The binder covers a mixed surface on its target, an ABM domain-containing protein from Pseudomonadota. Beta strands and a neighbouring helical stretch supply aliphatic and aromatic side chains, while a loop and the strand that follows it offer charged groups and backbone for hydrogen bonding.

Target sequence: MKHLIVSYAIKPDLVEENARLIRAVFDELNAQSPKGLRYAALRDDNGRFVHIVEQADGAPGLEEHASFRAFQKSFGDRCSARPEVRELAIIGAYAMMQDAAEYPAAG

The binder is a nanobody, numbered sequentially along its chain rather than by an antibody scheme.

Starting sequence: QVQLQESGGGLVQAGGSLRLSCAASGNISSALEMGWYRQAPGKEREFVAGIAVFLTYYADSVKGRFTISRDNAKNTVYLQMNSLKPEDTAVYYCAARYSSNSPPYWGQGTQVTVSS

Predicted structure:
């Protein structure tokens, strides 16, 4: 299983469009619940985006989804700089990227 | 050890098209990033196009004219080059990076010559 981080900056005029395209990807993924993929996308206040991807070997890629192909279209034109891709080793993770309704109730 | 072999270069008139291929001996789906670079005489090698996991990106000079793609079943990366200009004349190199801490593997290069 690979753990990857991709980071990039988006031109100011296109930050909200980039975010909209990403939200459409997560709407599709959440509806389909594909196996072998864990994926999160985050942004800051300055037009920087970070994608964290875990993908099982042999699992279908993100490009099999129409919303992801829409996000990819003209991606380079939206960027203000070339993206950086890094492979990472996990040291740990705890209860990340969940809304409060998904936490166990205090018992 | 990964070996990369480019093909598809040649002589073409301005406005024409070429498709470059890069056949890899290693599994390209395992690569962090694959890309195309070019080097014109007397100039430094420059980035042309890249494909990483789920993103494609391009140098400003080729945006809208060049398209990078890959075929995992054939273990091959392509560069479709449309609307070619004399300024695109260069040796084109395929590169593959499999680790954040290692240098990329490079192919031998293929010559592209665009005549006016």
């Amino acid at each position: 299983m690979k753990h990857l981080i991709v980071s990039y900056a988006i031109k100011p005029d296109l930050v909200e469009e980039n975010a909209r395209l990403i939200r459409a990807v997560f709407d599709e993924l959440n509806a389909q619940s594909p196996k072998g993929l864990r994926y999160a996308a985050l942004r800051d206040d300055n037009g920087r985006f970070v994608h964290i991807v875990e993908q099982a070997d042999g699992a279908p890629g993100l490009e099999e989804h129409a919303s992801f192909r829409a996000f990819q279209k003209s991606f380079g034109d939206r960027c203000s700089a070339r993206p950086e891709v890094r492979e990472l080793a996990i040291i740990g993770a705890y209860a990340m990227m969940q809304d409060a309704a998904e936490y166990p109730a205090a018992g | 050890q990964v070996q990369l072999q480019e093909s598809g270069g040649g002589l073409v008139q301005a406005g024409g098209s070429l498709r470059l291929s890069c056949a890899a001996s290693g599994n390209i789906s395992s690569a962090l990033e694959m890309g195309w670079y070019r080097q014109a005489p007397g100039k430094e090698r420059e980035f042309v196009a890249g494909i990483a996991v789920f993103l494609t990106y391009y140098a400003d000079s080729v945006k809208g004219r060049f398209t990078i793609s890959r075929d995992n079943a054939k273990n091959t990366v392509y560069l479709q080059m449309n609307s070619l200009k004399p300024e695109d004349t260069a040796v084109y190199y395929c590169a593959a990076r499999y680790s954040s801490n290692s240098p990329p593997y490079w192919g031998q290069g293929t010559q592209v010559t665009v005549s006016s």

Every structure here is predicted, and each verdict on binding is computed from those structures, not measured. Each candidate is compared with the parent, the best design so far. Mutations are always in the binder.

## Candidate 1

Problem: T56 in CDR2 grazes the target's F75 and G76, while S99 in CDR3 makes no steady contact. What does T56->V + S99->K do?

Solution: The pair is predicted to leave binding about the same, and the parent stays. V56 only brushes the target's Q72 and F75, and K99 finds no partner, so neither seems placed to contribute.

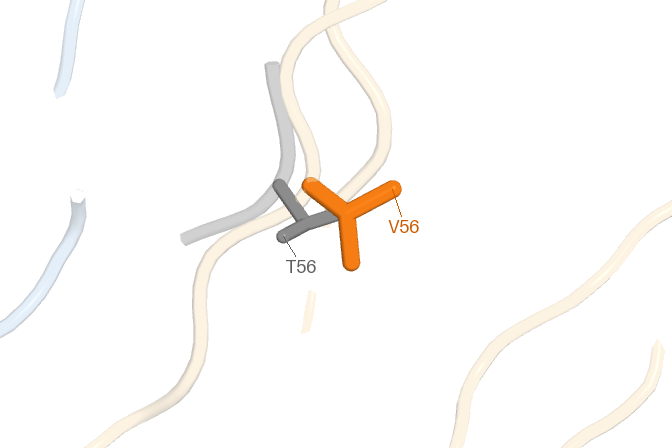
T56->V, with no target residue near enough to draw; close-ups show old side chains in gray, new ones in orange and target residues in blue. In every panel, a dashed line is a polar contact in that particular model; a bond that most other predictions lack is treated as absent in the text.

## Candidate 2

Problem: S30 in CDR1 makes a backbone hydrogen bond to the target's K2. F54 in CDR2 makes one to target Q72 and rests against L62 and F68. How does S30->K + F54->W fare?

Solution: Predicted binding hardly moves, so neither is kept. W54 holds target Q72 and F68 and trades L62 for V6, H51 and V53, while K30 loses K2. A gain and a loss may cancel.

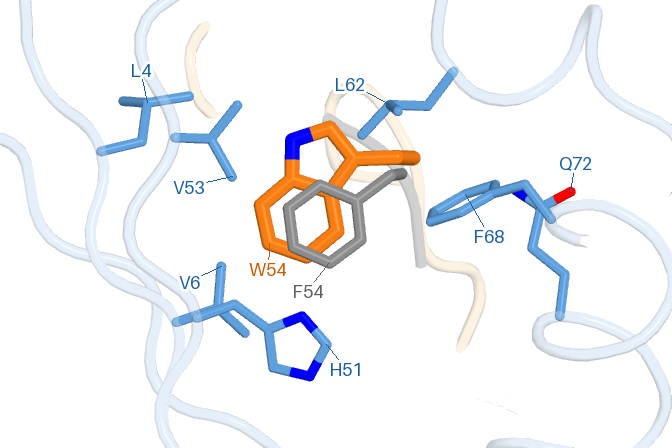
F54->W among target V6, H51, V53, F68 and Q72.

## Candidate 3

Problem: Y57 in CDR2 lies against the target's R82 and P83, and R97 in CDR3 hydrogen-bonds to the backbone of target V85. What follows from Y57->T + R97->N?

Solution: This is predicted to weaken binding and is dropped. The nanobody no longer docks convincingly. The shorter side chains may not reach their partners, but either could be responsible.

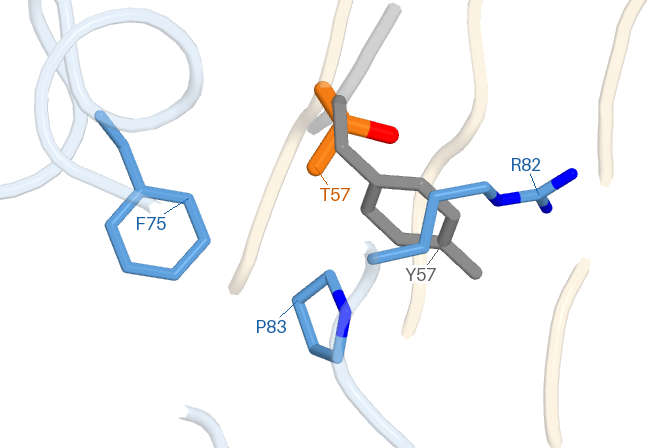
Y57->T near target F75, R82 and P83.

## Candidate 4

Problem: In CDR2, V53 touches the target's L4, and L55 meets its V6, F71 and F75. What happens with V53->M + L55->W?

Solution: No clear change in binding is predicted, and the parent remains. M53 reaches target L4, V53 and Q55. W55 loses target F71 but adds Y39, H51, V53, L62 and F68. The wider contact brings no evident reward.

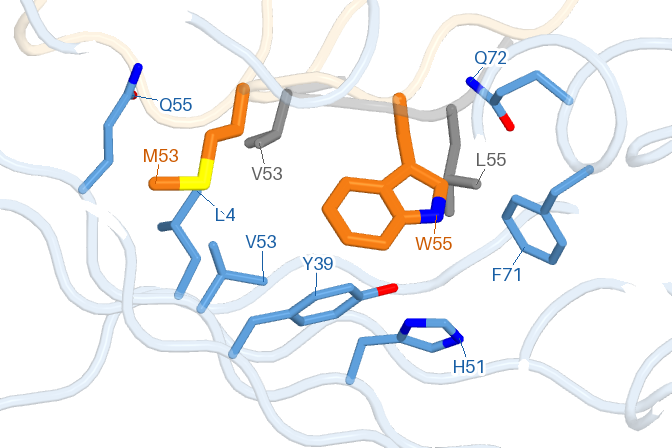
V53->M + L55->W with target L4, Y39, H51, V53 and F71.

## Candidate 5

Problem: In CDR3, Y98 skims the target's E87, and S100 hydrogen-bonds to that residue's backbone. What is the effect of Y98->L + S100->D?

Solution: Binding is predicted to hold steady, and the pair is set aside. L98 has no stable contact. D100 exchanges the hydrogen bond for a salt bridge with target R86, perhaps an even trade.

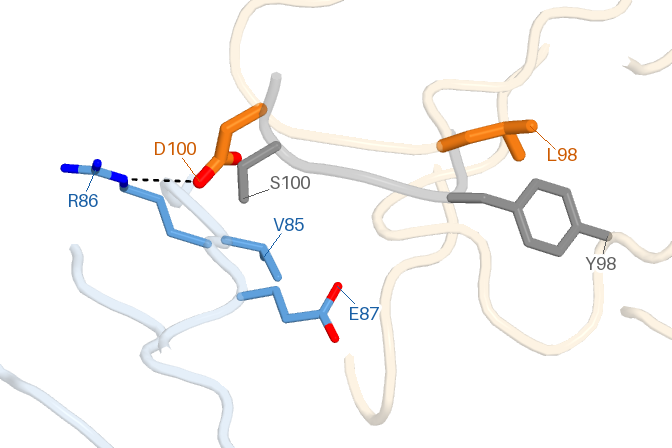
Y98->L + S100->D beside target V85, R86 and E87.

## Candidate 6

Problem: Neither S102 nor P103 in CDR3 steadily touches the target. Does S102->A + P103->E matter?

Solution: The prediction is for much the same binding, so the parent stands. Both new residues also stay clear of the target, which probably explains it.

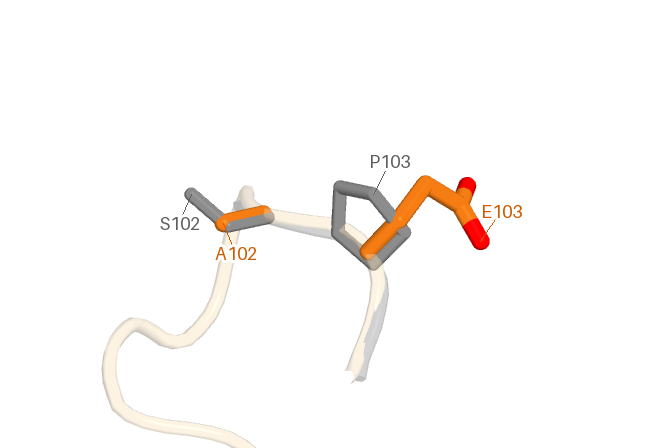
S102->A + P103->E, with no target residue close enough to show.

## Candidate 7

Problem: The binder's V53 leans on the target's L4. What does V53->A do alone?

Solution: Predicted binding is essentially unchanged, and the parent is retained. A53 only grazes target L4 and V6, suggesting that the valine's contact is worth little.

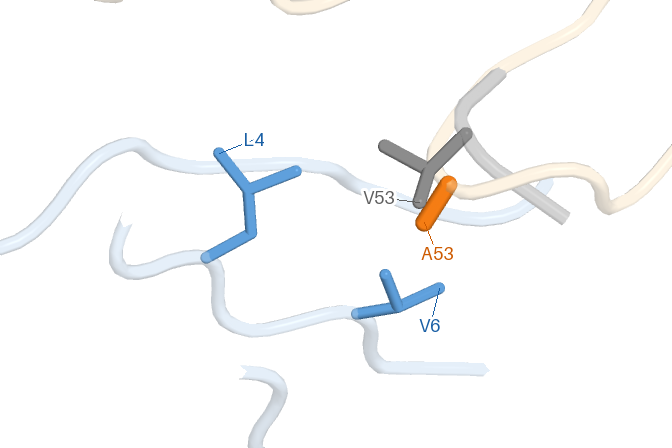
V53->A near target L4 and V6.

## Candidate 8

Problem: L32 in CDR1 rests on the target's E87, while F54 contacts its L62, F68 and Q72. How does L32->R + F54->Y compare?

Solution: The combination is predicted to weaken binding greatly and is discarded. No reliable bound arrangement emerges. Burying a new charge or a hydroxyl could be costly, but the two effects cannot be separated.

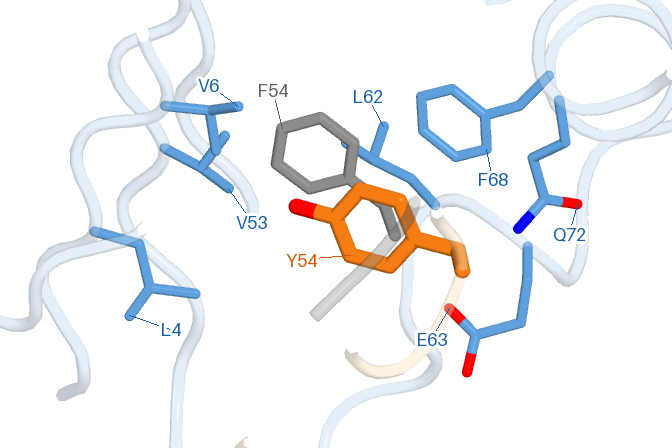
F54->Y amid target V6, V53, L62, F68 and Q72.

## Candidate 9

Problem: A52 in CDR2 touches the target's V85, and the binder's V53 touches target L4. What comes of A52->V + V53->A?

Solution: Together they are predicted to strengthen binding, and this becomes the parent. V52 spans target P83, E84 and V85, and A53 also meets V85. Binder T56 gains a backbone hydrogen bond to target Q72, and Y57 reaches target G76 and A81. Since V53->A alone was neutral, V52 probably supplies the better fit, though it may need the smaller neighbour.

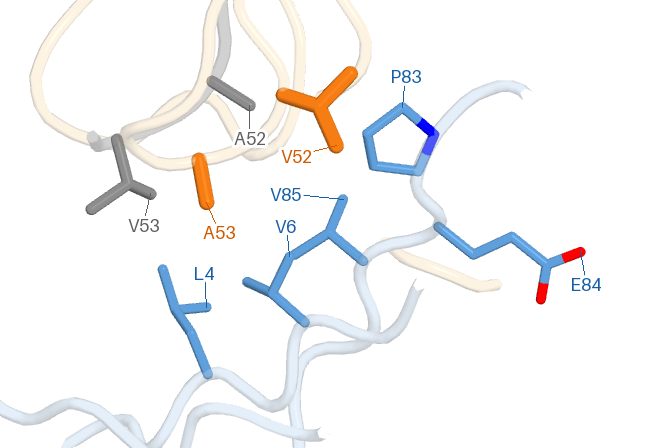
A52->V + V53->A with target L4, V6, P83, E84 and V85.

## Candidate 10

Problem: In this parent, Y98 lightly touches the target's K2 and E87. What does Y98->W change?

Solution: Binding is expected to stay level, and the mutation is not kept. W98 merely brushes target E87. Binder R97 loses its hydrogen bond to target V85, so that bond appears dispensable here.

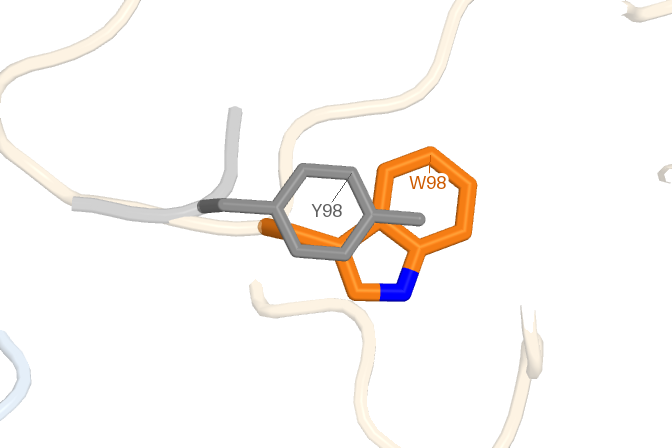
Y98->W, with no target residue within drawing range.

## Candidate 11

Problem: S30 now only skims the target's K2, while Y57 covers its G76, A81, R82 and P83. What about S30->A + Y57->L?

Solution: The pair makes little predicted difference to binding, and the parent stays. A30 has no steady contact, and L57 sits against target F75 and P83. A sizeable hydrophobic side chain may suffice at 57.

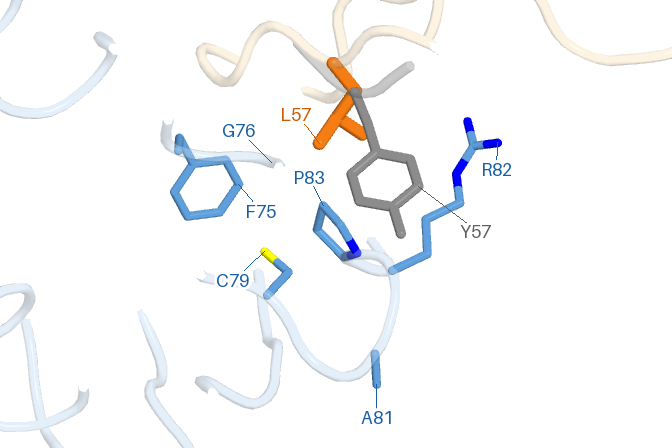
Y57->L by target F75, G76, A81, R82 and P83.

## Candidate 12

Problem: L32 rests on the target's E87, and S100 bonds to the backbone of E87. How does L32->V + S100->E turn out?

Solution: It is predicted to weaken binding and is rejected. V32 and E100 preserve those contacts, and E100 adds target R86. However, binder L55 loses target P83, and R97 loses its bond to target V85. The binder may sit less snugly, with neither mutation clearly to blame.

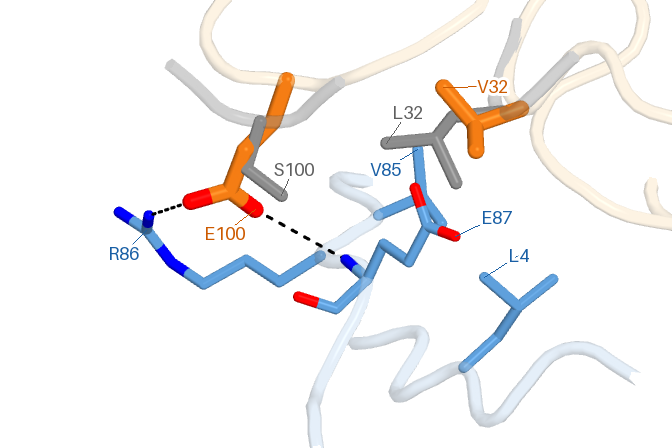
L32->V + S100->E beside target V85, R86 and E87.

## Candidate 13

Problem: E33 in CDR1 lies against the target's V85, whose backbone accepts a hydrogen bond from R97. What results from E33->Y + R97->L?

Solution: A large weakening of binding is predicted, so the parent remains. Neither new residue holds the target. Binder A53, L55 and T56 also lose target V85, P83 and Q72 respectively, suggesting that the disturbance spreads to CDR2.

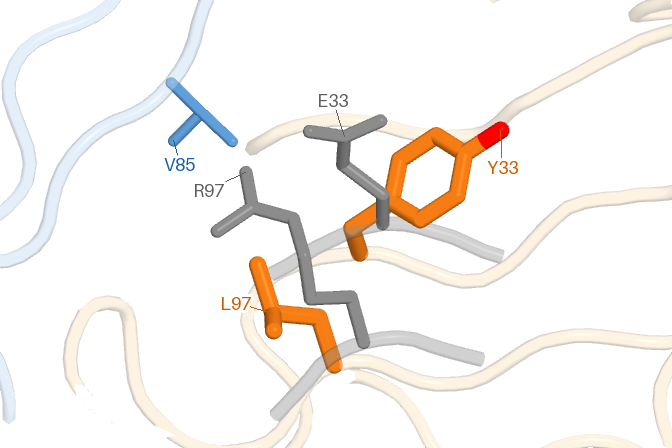
E33->Y + R97->L near target V85.

## Candidate 14

Problem: F54 now nestles among the target's V6, H51, V53, L62 and F68. What does F54->W do by itself?

Solution: It is predicted to strengthen binding and is carried forward. W54 keeps those neighbours and makes a backbone hydrogen bond to target Q72. Binder T56 loses its own bond to Q72, Y57 leaves target G76, and framework K63 loses a salt bridge to target D77. The larger ring probably fills this hydrophobic patch better. In candidate 2, S30->K or the different parent may have hidden that benefit.

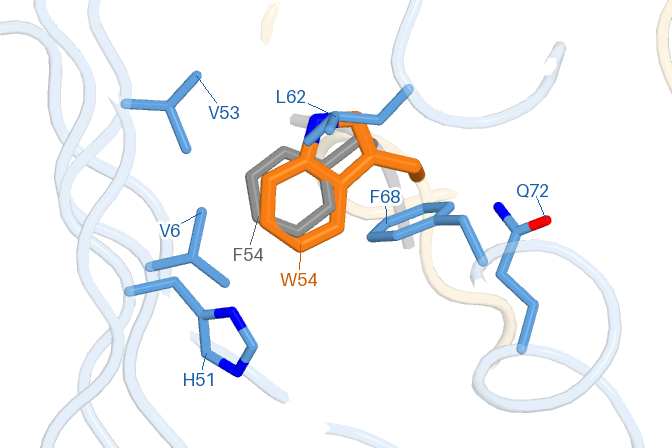
F54->W among target V6, H51, V53, L62, F68 and Q72.

## Candidate 15

Problem: L32 still meets the target's E87, and R97 the backbone of its V85. What happens with L32->R + R97->Y?

Solution: These are predicted to weaken binding sharply and are dropped. The model finds no convincing placement for the nanobody. Both positions changed in earlier pairs that lost ground, so either could be the cause.

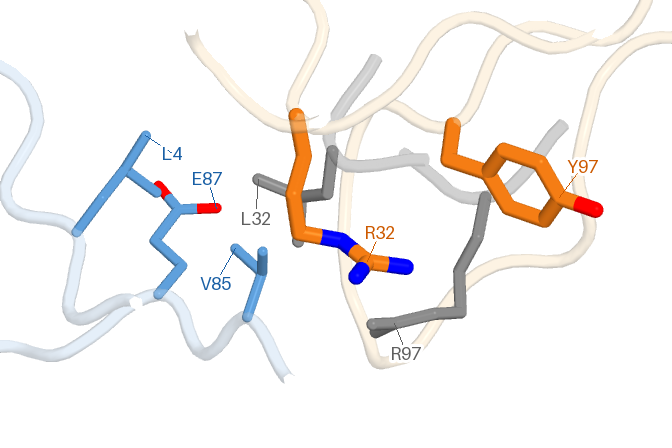
L32->R + R97->Y near target L4, V85 and E87.

## Candidate 16

Problem: V52 lies along the target's P83, E84 and V85, and R97 bonds to the V85 backbone. How does V52->L + R97->F perform?

Solution: Predicted binding weakens greatly, and the parent stands. L52 loses target E84, and F97 only grazes target R82. Binder E33 gains a salt bridge to R82 but leaves V85, and binder L55 leaves target Y8. Leucine may fit the strand poorly, or losing the arginine may unsettle the loops.

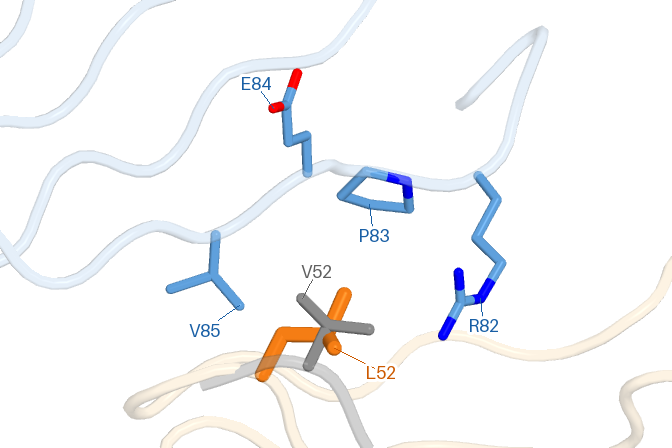
V52->L against target R82, P83, E84 and V85.

## Candidate 17

Problem: S100 hydrogen-bonds to the backbone of the target's E87, next to R86. What does S100->R do?

Solution: This single mutation is predicted to weaken binding severely and is not kept. R100 loses the hydrogen bond and presses against target R86, while binder V52 loses target E84. Repulsion between the arginines is the likely cause, consistent with the tolerance of aspartate here.

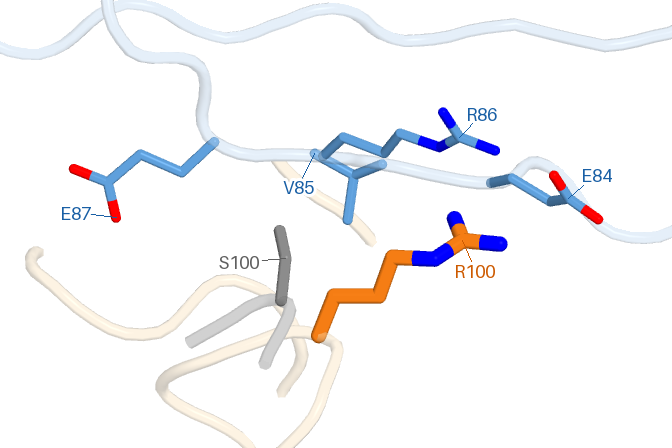
S100->R beside target E84, V85, R86 and E87.

## Candidate 18

Problem: L55 contacts the target's Y8, F71, F75 and P83, and Y57 its A81, R82 and P83. What is the outcome of L55->P + Y57->H?

Solution: Much weaker binding is predicted, and the pair is discarded. No dependable complex forms in the model. Proline may distort CDR2 and remove packing, while histidine is more polar than the tolerated leucine at 57. Either could contribute.

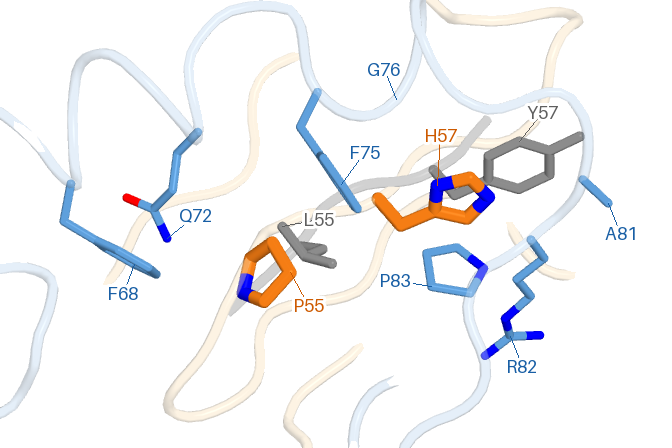
L55->P + Y57->H with target F68, F75, A81, R82 and P83.

## Candidate 19

Problem: S30 skims the target's K2, and T56 its F75 and G76. What follows from S30->G + T56->P?

Solution: The pair is predicted to strengthen binding and becomes the parent. G30 and P56 still touch only lightly, with P56 also brushing target Q72. Elsewhere, binder E33 and framework R70 gain salt bridges to target R82 and E63 respectively, and A53 reaches target V6. Glycine's flexibility or proline's rigidity may help seat the loops, but neither mutation is isolated.

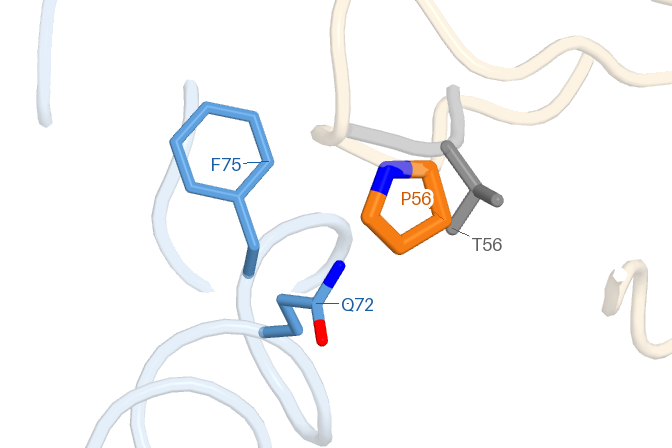
T56->P near target Q72 and F75.

## What the target wants

The best design is candidate 19, carrying S30->G + A52->V + V53->A + F54->W + T56->P. It is predicted to bind far more strongly than the start, although confidence in its modelled interface is only moderate.

Final sequence: QVQLQESGGGLVQAGGSLRLSCAASGNISGALEMGWYRQAPGKEREFVAGIVAWLPYYADSVKGRFTISRDNAKNTVYLQMNSLKPEDTAVYYCAARYSSNSPPYWGQGTQVTVSS

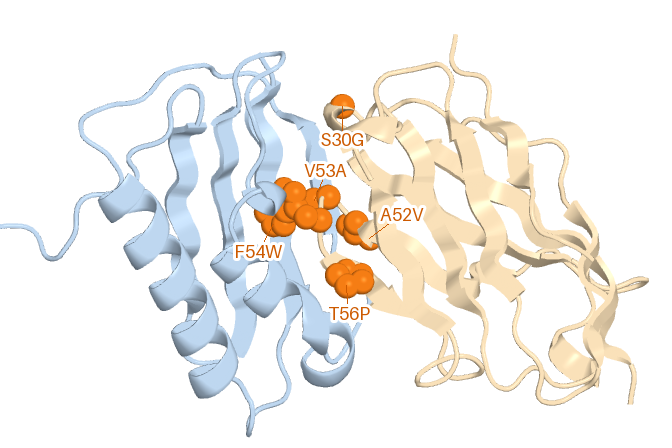
The final complex, with the target in pale blue, the binder in pale orange and side chains that differ from the start as orange spheres.

The predictions favor an interface carried by a hydrophobic CDR2. Tryptophan at 54 suits the target's V6, H51, V53, L62 and F68. Valine at 52, paired with alanine at 53, fits against target P83 to V85. Position 55 appears to need a substantial hydrophobic side chain, with leucine meeting target Y8, F71 and F75. At 57, tyrosine covers the target loop from C79 to P83, and leucine is tolerated. Glycine at 30 and proline at 56 are favored as a pair.

Around this core, the predictions favor keeping the binder's L32 against target V85 and E87, E33 opposite target R82, and S100 by the backbone of target E87. In the framework, F47 rests on target R82 and R70 pairs with target E63. Binder R97 also seems worth keeping. Every candidate replacing it fares worse, although each has a second mutation and R97 is not among the final design's main contacts.

The clearest thing to avoid is arginine at 100, beside the target's R86. Arginine at 32 and proline at 55 are also suspect, on evidence from pairs alone. The mutations tried at 98, 99, 102 and 103, which have little or no hold on the target, bring no predicted gain.